Client: How does this nanobody sit on its target, an archaeal DUF5658 domain-containing protein?

Target: MKLEEIVDWGKEIVKNNEDAFLFLTAGFLLDSVSTYIGVRVYGIDTEINPVFRSLMHTTSPEIGLLGVHLAYLPLFIYSADIVEKGLGIKASYIMTAGGAYKYILGLLNTVALVNEAIKLYN

Starting nanobody: QVQLQESGGGLVQAGGSLRLSCAASGTISSSGYVGWYRQAPGKERELVAGILGNGNLIYADSVKGRFTISRDNAKNTVYLQMNSLKPEDTAVYYCAVLDINLGGGPPGREYWGQGTQVTVSS

Structure prediction before any mutation:
């Protein structure tokens, strides 16, 4: 499969699932940015997910978190489309569920960062 | 899991120096905060100096230039060198470890030592 065909496939998935894609992207960004800030200020071992923690120790927070998260987003939307074709579950539902999960993780990270700052000064 | 024991407190004349030590019974996490707080009679506990998970040092404005925090990872010990001591530095000094978790899960743990008295006479 040529690169052009992969790109066109991705564009169709986004076109057919615009709101779910925007929500998924927002969730990924919130989780990624909040985790990156926390890891850079408080250390790699603050990351509870052992896969991302190990990747960051092996490479760097920039590569293991931000780089992998950016690659993971397009893989997620292609996987959602494959699942729809195979199991009949709408890709928009899968992307919305993934977005909700990532958004919740990002909010929890933000709360944890704020709480840690409060602990330091109270 | 982690137990903290302070030592090195005592009575000293104004202008003098003391070195506080905080020995940990387990490995101090490379995440969050490790450092010193103090509480004078009738006052709220306040941050004195600490080391963040990224290695950055933080100091209260009242002690900058006079106090130096350091860590010896081989001895699992954190030190507070206190120079040019003033009567207003009189307090119980506490060693603290304030962890943070990202990516969900429980809040980070707080560990506190028993405290060591520092008294600065005029």

Consultant: All structures and outcomes here are computed, not measured. Numbering is sequential along each chain. In the binder's CDR3, I100 nestles among target Y42, T46, A112, L113 and E116, while L102 pairs backbones with target T46 and I48. CDR2's N54 hydrogen-bonds to target R40 and V41. Binder Y33, Y37, L47, L98 and E110 gather around target K119 and L120.

Client: What does S30→L/Y33→W/L98→N do?

Consultant: The modelled interface deteriorates. In CDR1, W33 reaches target Y42, E116 and K119, but CDR3's smaller, polar N98 only grazes K119. Binder I100 also loses target A112 and L113, which may outweigh the gains.

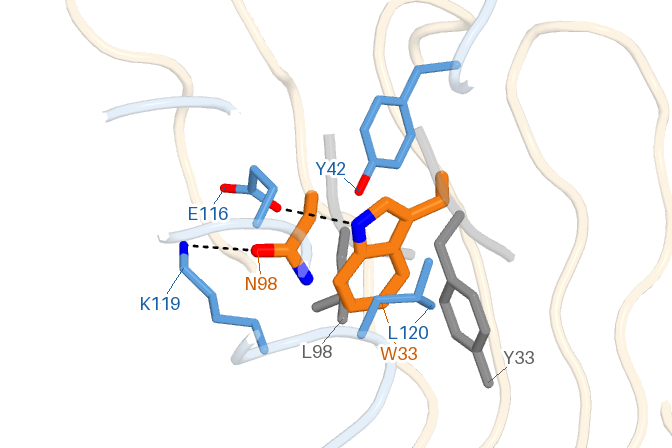
Y33→W/L98→N beside target Y42, E116 and K119, with old side chains gray, new ones orange and target residues blue. Dashes in these pictures mark polar contacts in a single prediction; a bond that most other predictions lack is treated as absent in the text.

Client: And G53→T/G104→Q/E110→Y?

Consultant: It is computed to be strongly unfavorable, with no reliable placement. Tyrosine cannot keep E110's salt bridge to target K119, and both loop glycines gain side chains, so the cause is unresolved.

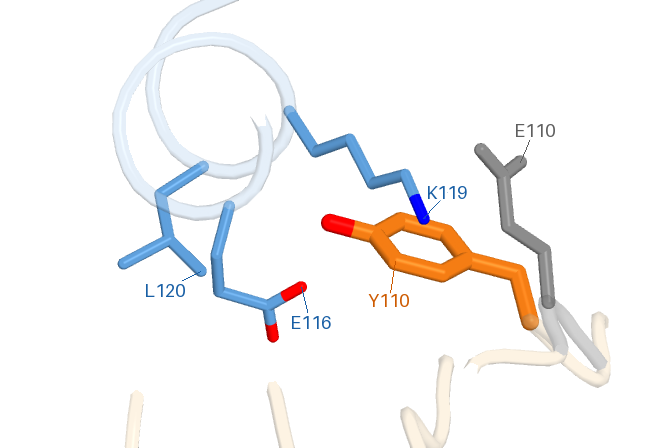
E110→Y, overlaid on the earlier pose, near target K119.

Client: What about L52→M/N54→F/I100→W?

Consultant: The modelled interface deteriorates sharply, leaving the pose uncertain. Tryptophan may overfill I100's site between target Y42 and L113, though both CDR2 substitutions also alter contact residues.

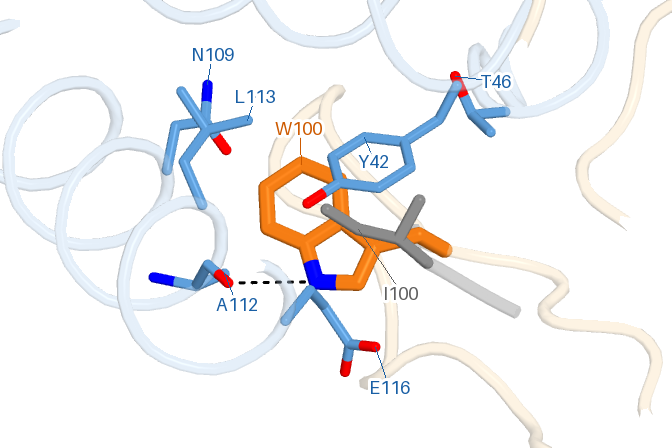
I100→W among target Y42, T46 and L113.

Client: D99→E/L102→I/G103→N, all in CDR3?

Consultant: This variant is computed to be very unfavorable and finds no convincing pose. G103's backbone bonds to target N109 in the incumbent; asparagine might disturb that turn, but its effect is not isolated.

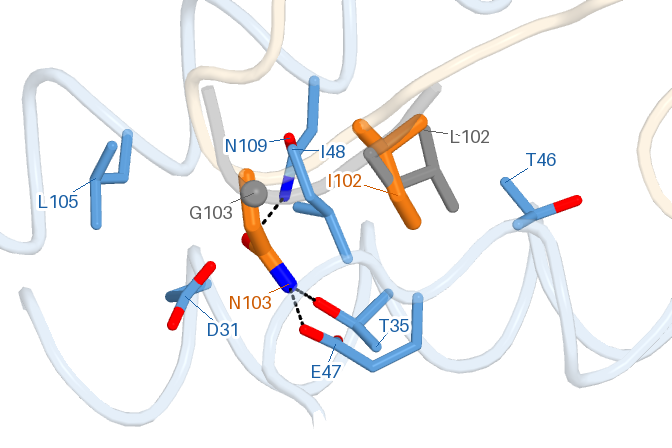
L102→I/G103→N near target T46, I48 and N109.

Client: How does S30→H/I100→Y fare?

Consultant: Again the modelled interface deteriorates greatly, without a dependable pose. Binder S30 is peripheral, so I suspect the aromatic ring fits I100's site poorly.

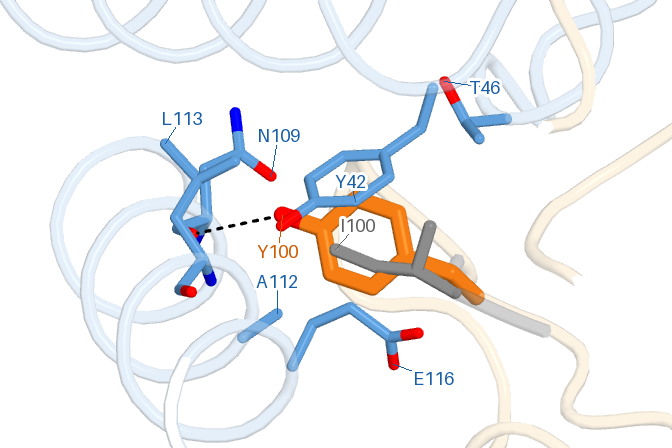
I100→Y among target Y42, A112 and L113.

Client: And I58→V/G103→D?

Consultant: It is computed to be unfavorable. CDR2's V58 meets target Y121, and binder D103 hydrogen-bonds to target T35 and N109. However, its carboxylate approaches target D31 and E47, probably causing repulsion, and binder L102 loses its backbone bond to target I48.

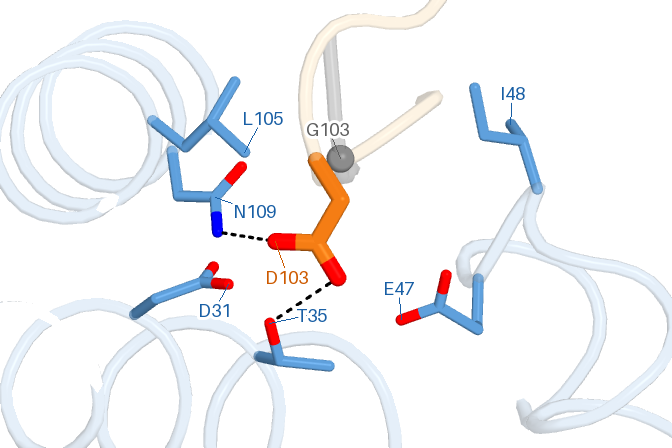
G103→D near target D31, E47 and N109.

Client: What about S30→R/D99→E?

Consultant: The modelled interface improves, making this the incumbent. R30's long side chain lies against target D45, T46 and I48, while binder S31 and G32 give up their contacts nearby. E99 remains marginal. Arginine plausibly suits this acidic neighborhood, though no salt bridge appears and neither substitution is isolated.

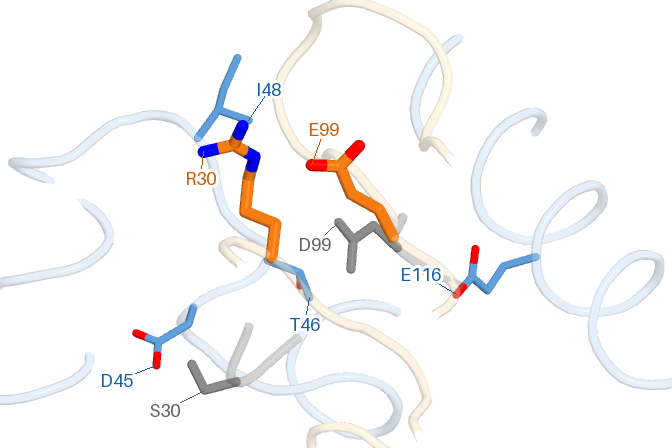
S30→R/D99→E near target D45, T46 and E116, with the old binder overlaid on the new pose.

Client: From there, L52→G/G104→Y?

Consultant: That is computed to be markedly unfavorable. Binder Y104 gains target L105, but N54 loses its backbone pairing and packing with target V41. Removing the neighboring leucine may loosen CDR2.

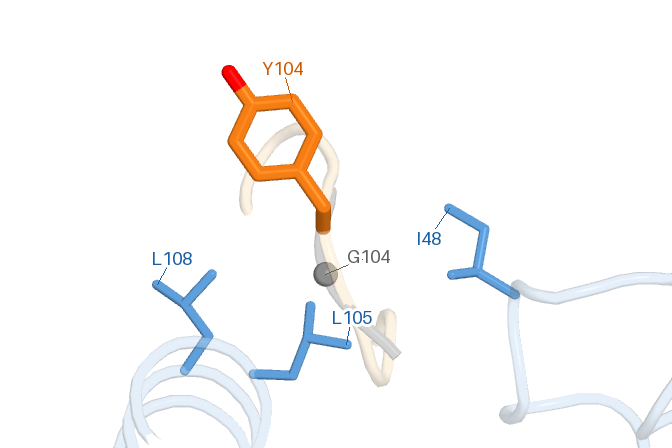
G104→Y near target I48, L105 and L108.

Client: G53→F/G104→K?

Consultant: The modelled interface deteriorates severely, and no pose is trustworthy. Both glycines only skim the target, G53 near V41 and G104 near L105. They may provide tight turns or clearance that large side chains remove.

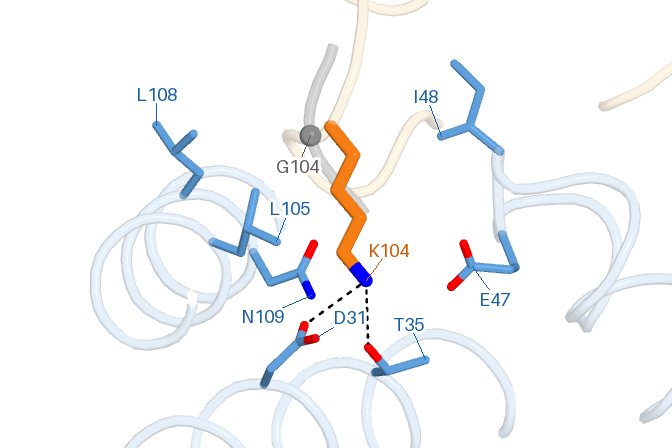
G104→K near target I48, L105 and N109.

Client: How about R30→W/Y33→F/G105→T?

Consultant: It is computed to be unfavorable. Binder F33 keeps target L120 and T105 still just brushes target I48, but W30 holds none of arginine's contacts. Binder L102 also loses its backbone bond to I48.

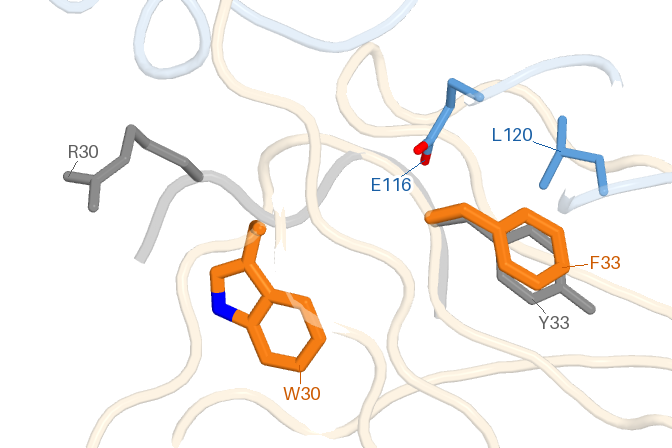
R30→W/Y33→F with target E116 and L120, the old binder overlaid on the new pose.

Client: And L52→E/L102→K?

Consultant: The modelled interface deteriorates heavily, with no settled placement. Both leucines become charged, and burying lysine where L102 meets target G38, V39 and T46 would probably be costly.

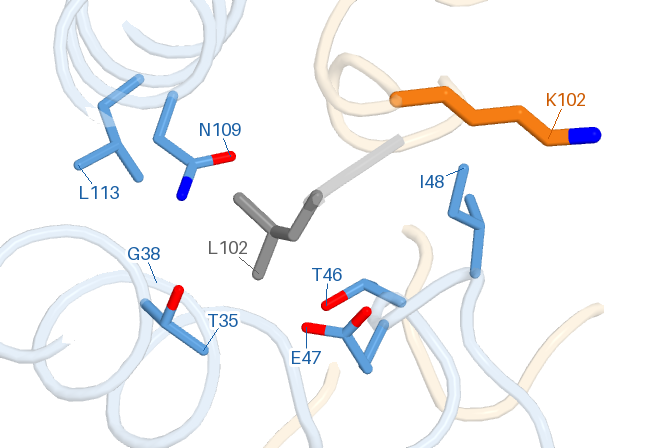
L102→K, overlaid on the earlier pose, near target G38 and T46.

Client: G53→S/E99→M/G103→A?

Consultant: Despite modest side chains, it is computed to be highly unfavorable, and the pose is unresolved. Binder E99 has little contact to lose, which suggests that one or both glycines matter for loop shape.

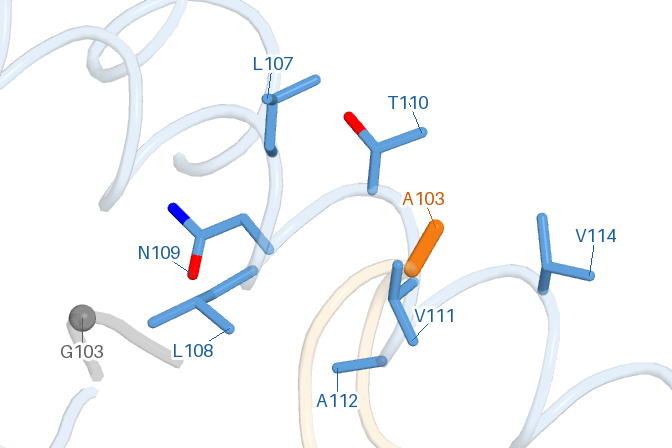
G103→A, overlaid on the earlier pose, near target N109.

Client: What does R30→N/N54→L do?

Consultant: The modelled interface deteriorates substantially. Binder L54 touches target R40 and G43, but asparagine's hydrogen bonds to the R40 and V41 backbone vanish; leucine has no amide to offer. Binder N30 also falls short of arginine's packing.

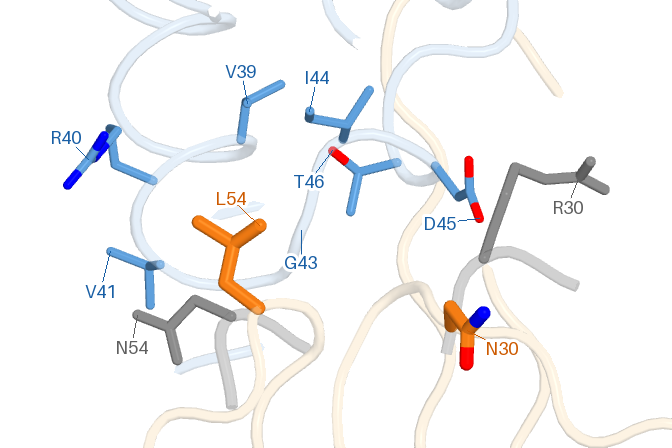
N54→L/R30→N near target R40, V41 and D45.

Client: And G53→S/N54→V/G108→R?

Consultant: This is computed to be strongly unfavorable, without a credible pose. Valine removes N54's amide, while arginine brings positive charge near target K119, which CDR3's G108 bonds through its backbone. Any of the substitutions could be responsible.

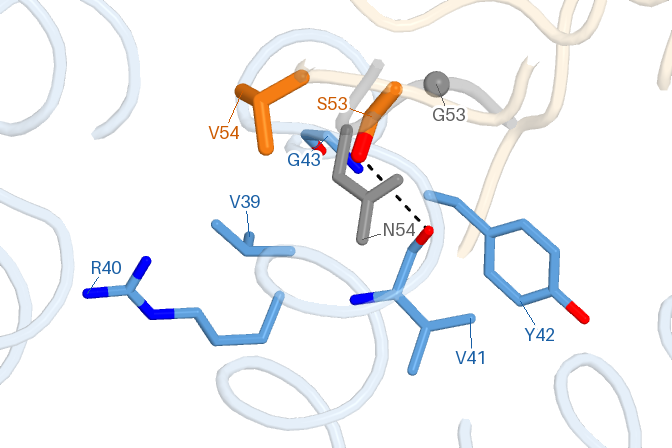
N54→V/G53→S near target R40, V41 and Y42.

Client: G53→L/L102→I?

Consultant: The modelled interface deteriorates drastically, leaving placement unclear. Isoleucine keeps binder position 102 hydrophobic, whereas every variant so far replacing G53 loses its pose, so I suspect that substitution more.

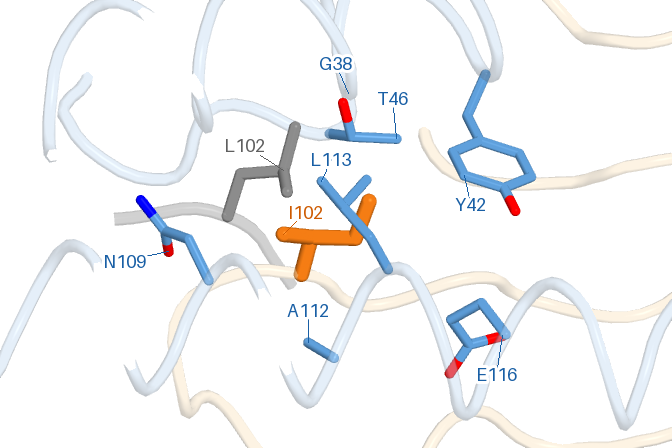
L102→I near target G38, T46 and L113.

Client: What about N54→F/N101→I/L102→T?

Consultant: It is computed to be unfavorable. Binder F54 trades hydrogen bonds for packing against target V39, R40, I44 and P61, and I101 keeps target I48. The smaller T102 holds target T46 but loses G38, V39 and the I48 backbone bond, perhaps leaving CDR3 less anchored.

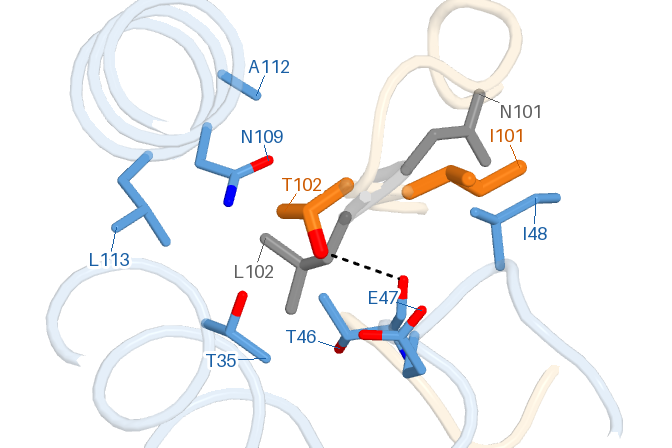
L102→T/N101→I near target T46, I48 and N109.

Client: And Y33→L/L98→F/L102→I?

Consultant: The modelled interface improves, and this becomes the incumbent. Binder L33 keeps target L120, adds K119 and bonds through its backbone to E116. F98 rests against K119, whose long aliphatic stem can suit a ring. I102 fits target T35, G38 and T46 with both backbone pairings intact. Credit cannot be divided, but isoleucine is evidently tolerated here.

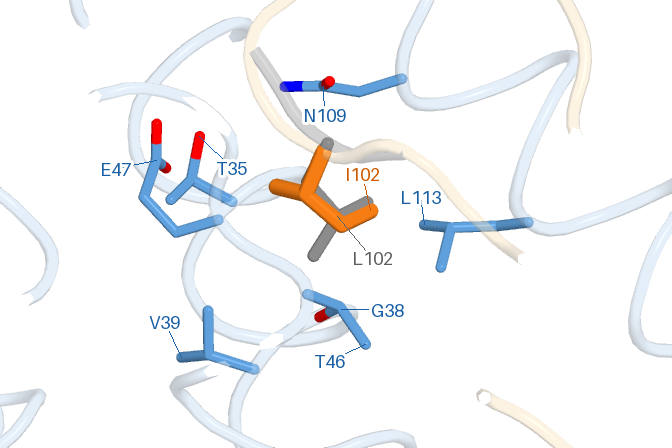
L102→I near target T35, G38 and T46.

Client: F98→R/E99→K/I102→L?

Consultant: It is computed to be very unfavorable. Binder R98 forms a salt bridge with target E116 but sits near the like-charged K119, which loses contacts with binder L33 and Y37. K99 adds more positive charge. Since L102 serves in earlier incumbents, charge seems the likelier cause.

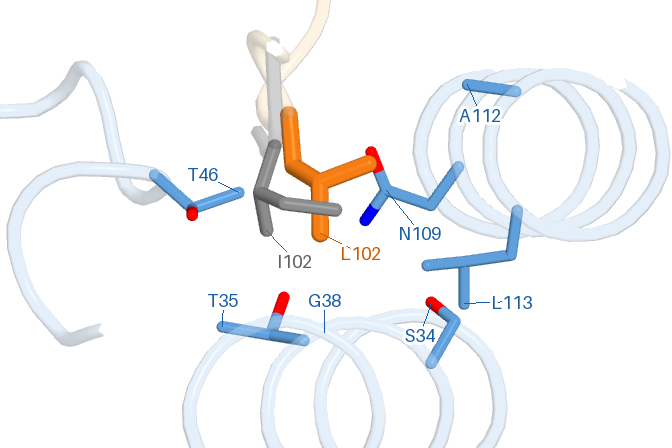
I102→L near target G38, T46 and L113.

Client: Which design is best overall?

Consultant: The one carrying S30→R/Y33→L/L98→F/D99→E/L102→I. Its modelled interface improves greatly over the start, though with only moderate confidence.

Final nanobody: QVQLQESGGGLVQAGGSLRLSCAASGTISRSGLVGWYRQAPGKERELVAGILGNGNLIYADSVKGRFTISRDNAKNTVYLQMNSLKPEDTAVYYCAVFEINIGGGPPGREYWGQGTQVTVSS

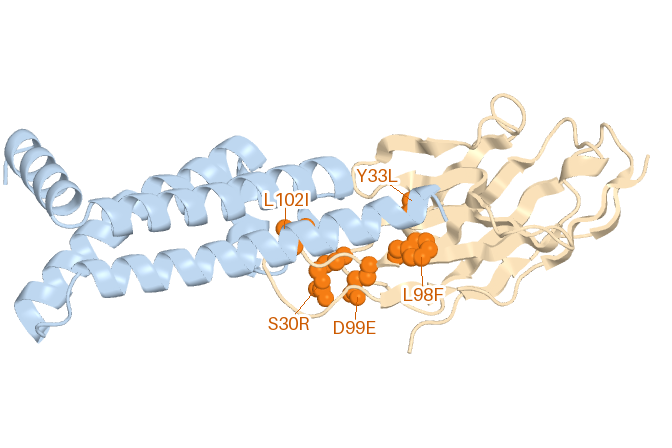
The final complex, target pale blue and binder pale orange, with side chains differing from the start as orange spheres.

Client: So what does this target want from a binder?

Consultant: The predictions favor aliphatic anchors in CDR3: isoleucine at 100 between target Y42 and L113, and isoleucine or leucine at 102, pairing backbones with target T46 and I48. They favor L52 beside an asparagine at 54 that bonds the target's R40 and V41 backbone, and arginine at 30 by target T46. Around target K119 and L120, they favor hydrophobic residues at 33 and 98, with framework Y37 and L47 and the E110 salt bridge retained.

Since substitutions come in groups, the warnings are inferences: avoid replacing binder glycines 53, 103 and 104, putting aromatics at 100, or placing like charges near target D31, E47 and K119.